The nanobody covers a largely helical surface of its target, a DUF1871 domain-containing protein from Bdellovibrio, where aromatic side chains lie among basic ones. All structures and effects described here are computed predictions for the binding interface, not measurements.

Target sequence: MSDQTGYKEVLENLRRYLQHWDPVGVIPNLIKDGHAPSEYDSYAGPLYTLLASGASEEKVEEHLKQCLKYMGLHYVEKRDRAMAKSLHTYFKNSGF

Starting nanobody, numbered sequentially rather than by an antibody scheme: EVQLVESGGGLVQAGGSLRLSCVASGITIEDNILAWYRQPPGNERDWVATIMDDYTRYADSVKGRFTVSRDNAKNTLYLQMNSLEPEDTATYYCWDLVNNIWGQGTLVTVSS

Folding the sequences together gives this model.
Amino acid sequence: MSDQTGYKEVLENLRRYLQHWDPVGVIPNLIKDGHAPSEYDSYAGPLYTLLASGASEEKVEEHLKQCLKYMGLHYVEKRDRAMAKSLHTYFKNSGF
Amino acid sequence: EVQLVESGGGLVQAGGSLRLSCVASGITIEDNILAWYRQPPGNERDWVATIMDDYTRYADSVKGRFTVSRDNAKNTLYLQMNSLEPEDTATYYCWDLVNNIWGQGTLVTVSS
């Protein structure tokens, strides 16, 4: 299987993580079969790039804080620390 | 191999309660993102609730009535469903976001 196919699957998974994170609160009733609207799609690429660089869990958390600042939102410790941990664990186990 | 097995569904009268269980094997559910979905007869699966570490989130239709939780020692995800309504009738699935794995589902029927 080509790296392009594996990349697309990881990117799709990152989109699912972001959609279930949903800090704006716009998607909860739109998620179907683990799929959601494209509200956070623009965040997936930068997140992939960060994770692929070998970023630590702490760096992932800092990145989420920057995303939240861009969205005009505040850091929420339980939500955002949990998300950073989950993303880091996922990517580490994905083999990339 | 990763498996998710739901149980606890059944027939219940409106206003009643049920607790669903989802037992995971092949993974450790701690620090994972897990969710409950439901599929009403003849419809697509709809999101119900997500648990991410200690953070929980619910669909508007179930807020205040349903509670998601987990027991890490038993590697089990729970959905406590209170004040059940006929519209809650569905097959309920647990879902593991990390592995993109679904359970087989457990049927909940709420009679009026």
């Amino acid at each position: 299987m080509s790296d392009q196919t594996g990349y697309k699957e990881v990117l799709e998974n990152l989109r699912r993580y972001l959609q279930h994170w949903d800090p704006v609160g716009v998607i909860p009733n739109l998620i179907k079969d683990g799929h959601a609207p494209s509200e956070y799609d623009s965040y997936a690429g930068p997140l992939y790039t960060l994770l692929a660089s070998g970023a630590s869990e702490e760096k992932v958390e800092e990145h989420l804080k920057q995303c939240l600042k861009y969205m005009g939102l505040h850091y929420v410790e339980k939500r955002d620390r949990a998300m950073a941990k989950s993303l880091h664990t996922y990517f580490k186990n994905s083999g990339f | 191999e990763v498996q998710l097995v739901e149980s606890g569904g059944g027939l219940v009268q409106a206003g009643g309660s049920l607790r669903l269980s989802c037992v995971a094997s092949g993974i450790t559910i701690e620090d994972n993102i897990l969710a409950w979905y439901r599929q009403p007869p003849g419809n697509e699966r709809d999101w119900v609730a997500t648990i991410m570490d200690d953070y929980t989130r619910y669909a508007d239709s179930v807020k205040g009535r349903f509670t998601v939780s987990r027991d890490n020692a038993k590697n089990t995800l729970y959905l406590q469903m209170n004040s059940l309504e006929p519209e809650d009738t569905a097959t309920y699935y647990c879902w593991d976001l990390v592995n993109n794995i679904w359970g087989q589902g457990t049927l909940v029927t709420v009679s009026s």

At the start, the binder's CDR3 lies against target Arg16, Tyr17 and His20, and CDR1 meets Tyr17 and Ser86. CDR2 reaches from Asp22 to the stretch between Lys78 and Met83, while the framework touches His20, Pro28 and residues 31 to 34 of the target. Each trial makes two substitutions in the binder and is compared with the working design, the best one so far.

Trial 1 makes L97W and N100D in CDR3, and the pair is predicted to impair binding. In the working design, Leu97 rests against target Arg16, Tyr17 and His20, and Asn100 against Arg16. The variant cannot be placed reliably. An aspartate near an arginine looks attractive, but any benefit may be outweighed by the bulk of tryptophan.

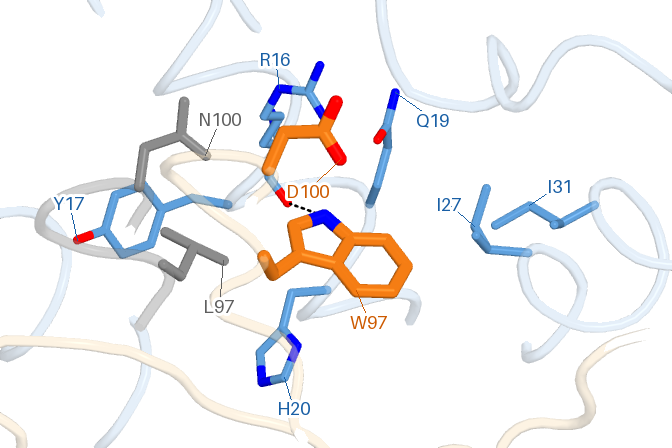
L97W and N100D near target Arg16, Tyr17 and His20, with old side chains in gray, new ones in orange and target residues in blue. Throughout, dashed lines are the polar contacts of just the one model drawn; the description keeps to bonds found in a majority of the models.

With R57K in CDR2 and L97M in CDR3, trial 2 sees predicted affinity fall. Binder Arg57 forms a salt bridge with target Asp22 and a hydrogen bond to its backbone. Lysine keeps the charge and methionine stays hydrophobic, yet no dependable binding mode emerges, so the cause remains open.

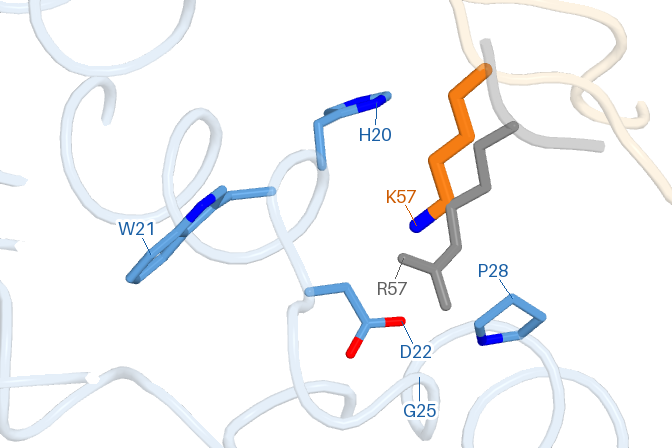
R57K beside target His20, Trp21 and Asp22.

Trial 3 combines D31N in CDR1 with V98P in CDR3 and is predicted to improve binding greatly. Binder Asp31 has no stable contact, whereas Asn31 lies against target Thr89 and makes a backbone hydrogen bond to Ser86. Val98 only grazes target Tyr17 and Tyr90, while Pro98 sits against Tyr90 and hydrogen-bonds through its backbone to Asn13. Proline may hold the loop in a shape that suits both contacts, though the two substitutions cannot be credited separately. Both enter the working design.

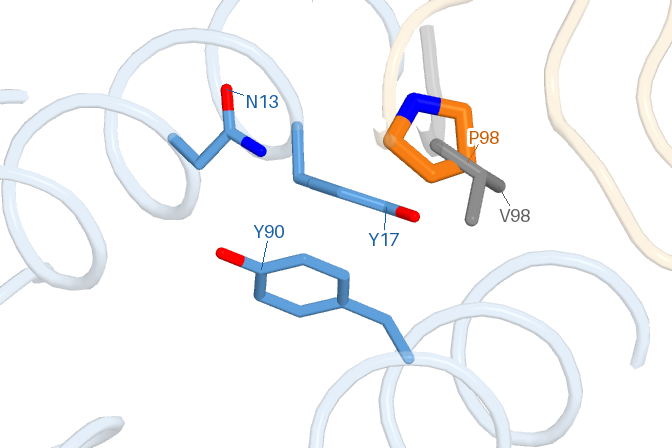
V98P with target Asn13, Tyr17 and Tyr90.

Trial 4, M52Q with Y55E in CDR2, is computed to be strongly unfavorable. Binder Met52 lightly touches target His20, Arg79, Ala82 and Met83, and Tyr55 lies against Lys78 and Arg79. The variant's position is too uncertain to read new contacts. Glutamate complements those basic residues in charge, but their long aliphatic stems may be better served by a flat ring.

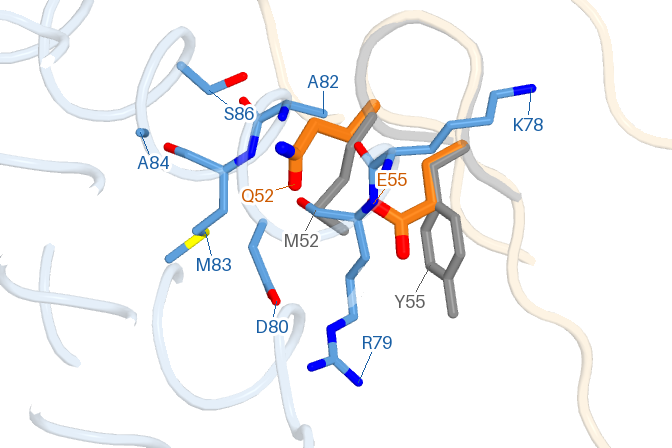
M52Q and Y55E laid onto the earlier design's pose, near target Lys78, Arg79, Ala82 and Met83.

In trial 5, I33V in CDR1 and N99T in CDR3 raise predicted affinity. The smaller Val33 keeps the contact with target Tyr17 and gives up Ser86, while position 99 has no stable partner before or after. Binder Met52 now settles against target Trp21, Ala82 and Met83. Removing a methyl group may let this hydrophobic patch close more snugly, although an indirect effect of Thr99 is possible. Both substitutions are carried forward.

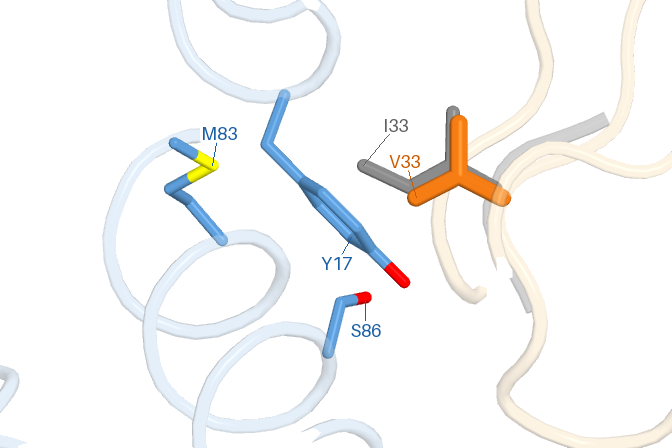
I33V among target Tyr17, Met83 and Ser86.

Trial 6 tests V33I with P98N, and predicted affinity falls sharply. Binder Ile33 regains target Ser86, but Asn98 only skims Asn13, Tyr17 and Tyr90, losing the hydrogen bond and ring packing of Pro98. Since isoleucine works reasonably well alongside proline in trial 3, the loss of proline is the likelier main cause.

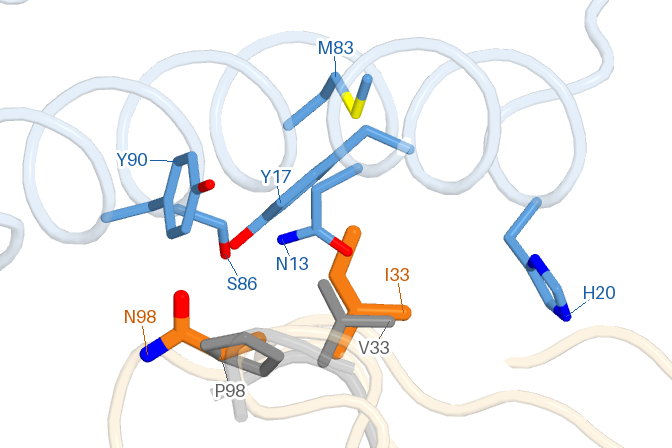
P98N and V33I with target Asn13, Tyr17, Ser86 and Tyr90.

R57Y and Y58S, the CDR2 substitutions of trial 7, are predicted to impair binding. In the working design, Arg57 now hydrogen-bonds to the backbone of target His20 and still pairs with Asp22. Tyr57 keeps only the first of these, and Ser58 loses a faint touch on target Pro28. Binder Tyr37 and Arg45 also let go of target Asp33, so the cost may be spread beyond the substituted sites.

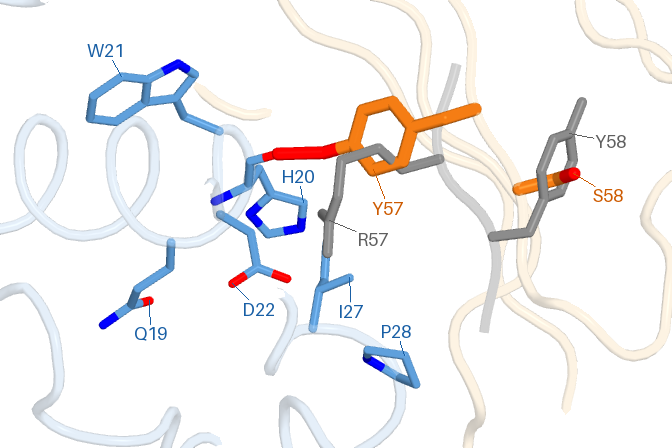
R57Y and Y58S near target His20, Asp22 and Pro28.

Trial 8 introduces Y55D and P98A, a combination computed to be highly unfavorable. It removes the binder's ring from target Lys78 and Arg79 and its proline from Asn13 and Tyr90, and the model finds no convincing placement. Either loss could be responsible, but once again an acid at position 55 brings no evident reward.

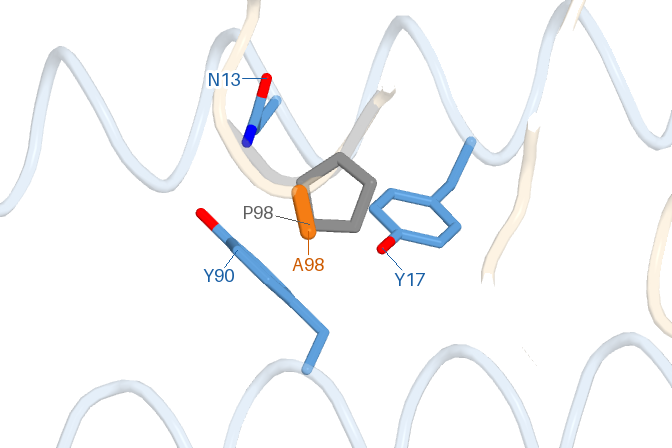
P98A laid onto the earlier design's pose, beside target Asn13, Tyr17 and Tyr90.

For trial 9, R57S in CDR2 and W95H in CDR3 leave predicted affinity essentially unchanged. Binder Ser57 gives up the salt bridge with target Asp22 and only brushes His20. Trp95 lies against target Arg16 and His20, whereas His95 just reaches Arg16. Binder Leu97 gains a backbone hydrogen bond to target Asn13, which may compensate. Neither large side chain appears indispensable, but the working design stays as it is.

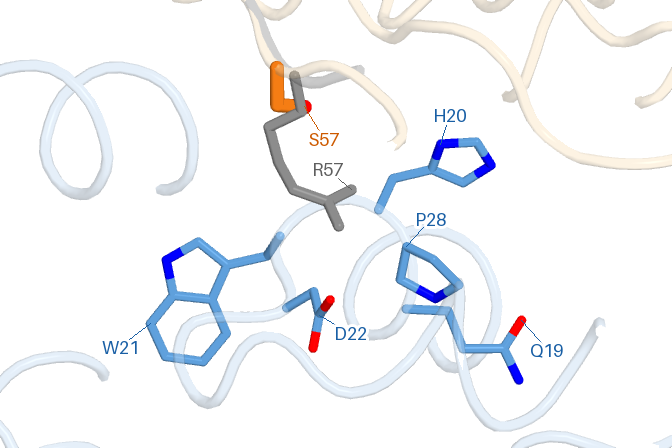
R57S near target His20, Trp21 and Asp22.

Predicted affinity falls in trial 10, which pairs D53F in CDR2 with P98L. Binder Asp53 touches target Ala82 and forms a salt bridge with Lys85; Phe53 lies against Lys85 and Ser86 but cannot pair with the charge. Leu98 keeps the contact with target Tyr90 and loses the hydrogen bond to Asn13. At both sites, hydrophobic contact seems an incomplete replacement for a polar interaction.

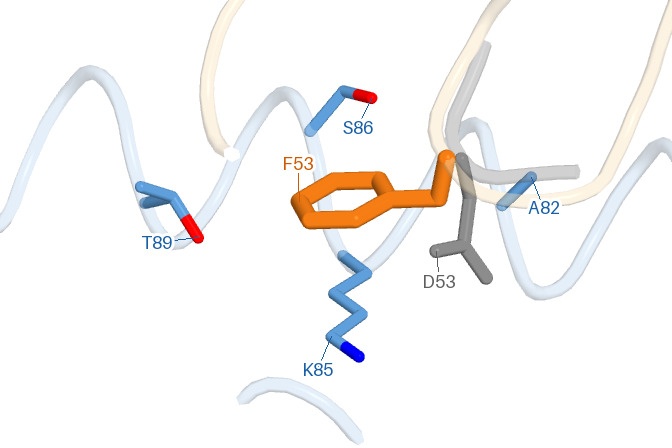
D53F with target Ala82, Lys85 and Ser86.

Trial 11 brings in D54Y and N100W and is predicted to impair binding severely. Binder Asp54 and Asn100 make only glancing contact with target Lys78 and Arg16, respectively. With large rings at both positions, the complex is not modelled reliably. A light contact need not mean spare room, though the contacts do not reveal what goes wrong.

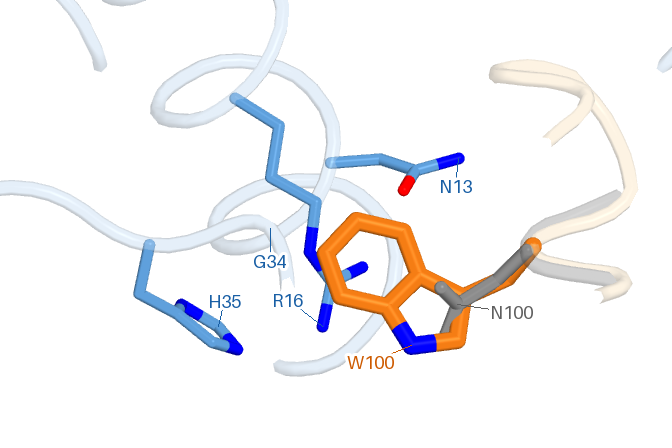
N100W laid onto the earlier design's pose, near target Asn13 and Arg16.

In trial 12, A35S in CDR1 with Y55L is computed to be very unfavorable. Binder Ala35 sits at the edge of target His20, and Tyr55 covers Lys78 and Arg79. The variant has no trustworthy pose. Leucine thus fares no better than the acids, suggesting that hydrophobicity alone cannot replace the ring, although each replacement comes with a second substitution.

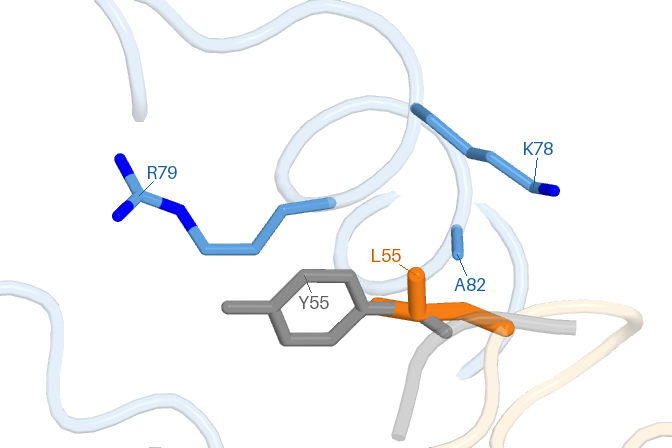
Y55L beside target Lys78, Arg79 and Ala82.

Trial 13 joins N31M to R57Y, and predicted affinity drops steeply. Binder Asn31, which in the working design hydrogen-bonds to target Lys85, becomes a methionine that merely rests on Lys85 and Thr89. Tyr57 again keeps the bond to the His20 backbone without holding Asp22, and several framework contacts disappear. The fall exceeds that of trial 7, which shares R57Y, hinting that methionine suits position 31 poorly.

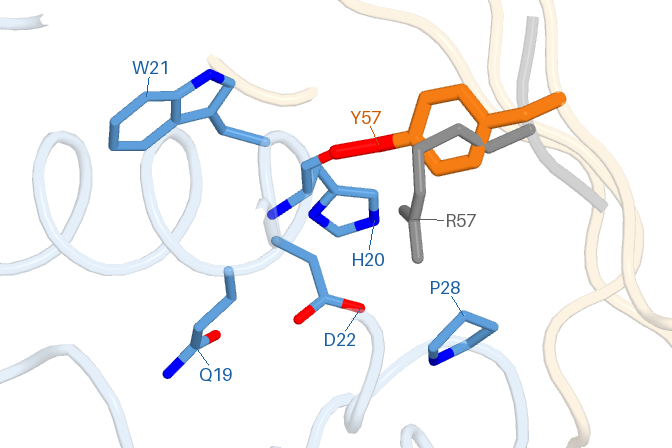
R57Y with target His20, Trp21 and Asp22.

R57K and L97F, tested in trial 14, are predicted to weaken binding substantially. Binder Lys57 hydrogen-bonds to the backbones of target His20 and Trp21 but misses Asp22. Phe97 bonds through its backbone to target Asn13 and lies on Tyr17 and His20, leaving Arg16, which Leu97 touches. Framework contacts with target Asp33 and Gly34 also go. The new hydrogen bonds apparently do not repay this shift in fit.

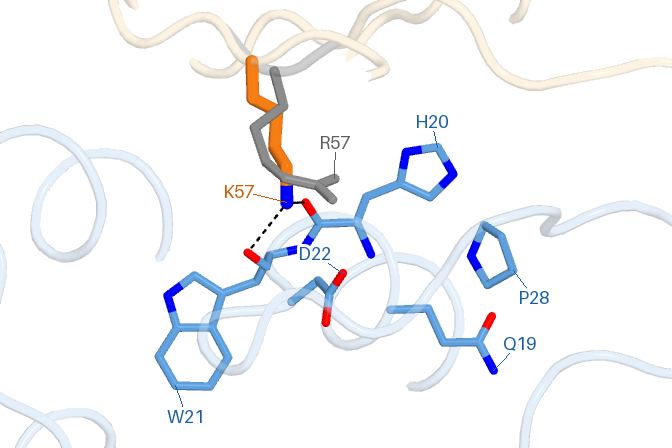
R57K near target His20, Trp21 and Asp22.

Trial 15 makes R57S with W95N and is computed to be favorable. Binder Ser57 again has only a light touch on target His20. Asn95 trades the tryptophan's packing for a hydrogen bond to target Arg16, which also gains a backbone hydrogen bond from binder Leu97 and contact with Asn100. Trial 9 differs only in having histidine at 95, so the advantage over that variant belongs to asparagine. Its small amide probably lets CDR3 gather around the arginine. Both substitutions are kept, although binder Asn31 loses its bond to target Lys85.

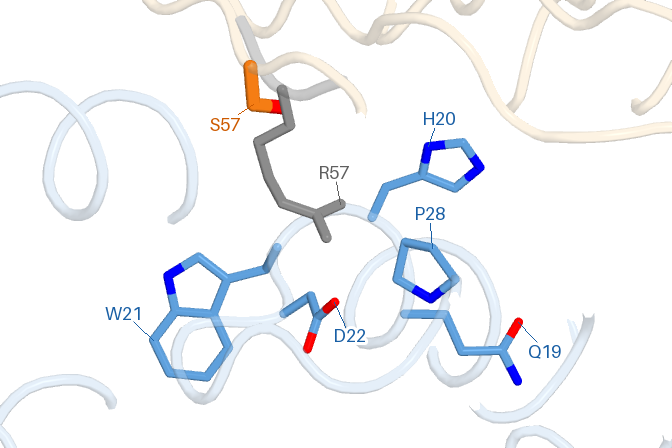
R57S beside target His20, Trp21 and Asp22.

Trial 16 applies T50K in CDR2 and P98N, and predicted affinity falls markedly. Binder Thr50 both touches and hydrogen-bonds to target His20, while Pro98 holds Asn13 and Tyr90. No reliable pose remains. A long, charged lysine may fit badly against the histidine, but P98N also features in the decline of trial 6 and could account for much of this one.

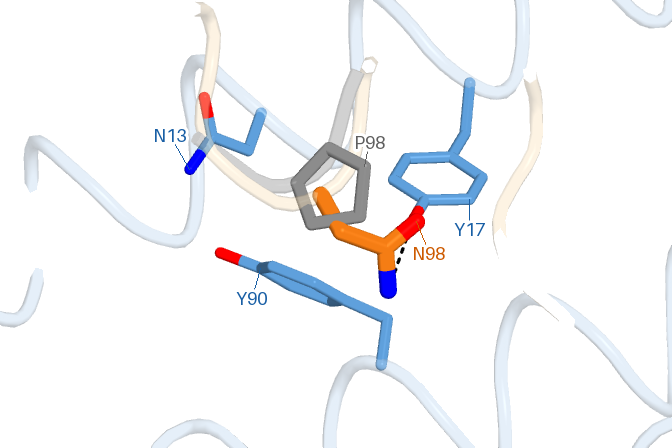
P98N with target Asn13, Tyr17 and Tyr90.

The best design overall is that of trial 15, carrying D31N, I33V, R57S, W95N, V98P and N99T. Its interface is modelled with confidence, and its predicted binding is far better than that of the start.

Final sequence: EVQLVESGGGLVQAGGSLRLSCVASGITIENNVLAWYRQPPGNERDWVATIMDDYTSYADSVKGRFTVSRDNAKNTLYLQMNSLEPEDTATYYCNDLPTNIWGQGTLVTVSS

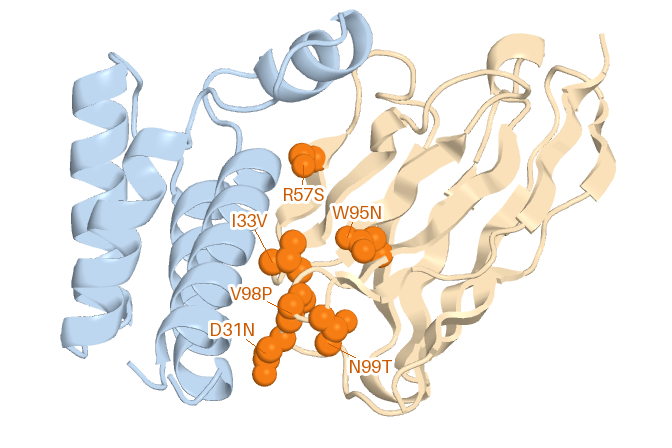
The whole final complex, with the target in pale blue, the binder in pale orange and side chains that differ from the start as orange spheres.

On this target, the predictions favor a close fit around Arg16, Tyr17 and His20. Arg16 takes hydrogen bonds from small amides at binder positions 95 and 100 and from the backbone of Leu97, whose side chain spans all three residues. His20 pairs with binder Tyr37 and Thr50, and Tyr17 with a compact valine at 33. Proline is favored at 98, where it links target Asn13 and Tyr90.

Around this center, the predictions favor binder Met52 against target Trp21 and Met83, an acid at 53 for Lys85, tyrosine at 55 across Lys78 and Arg79, and framework Trp47 on Pro28. Serine suffices at 57, so the salt bridge to target Asp22 appears optional. The changes to avoid, with the caution that all were tested in pairs, are replacing Pro98 or Tyr55, putting large rings at binder positions 54, 97 or 100, and adding an acid simply because a basic target residue is nearby.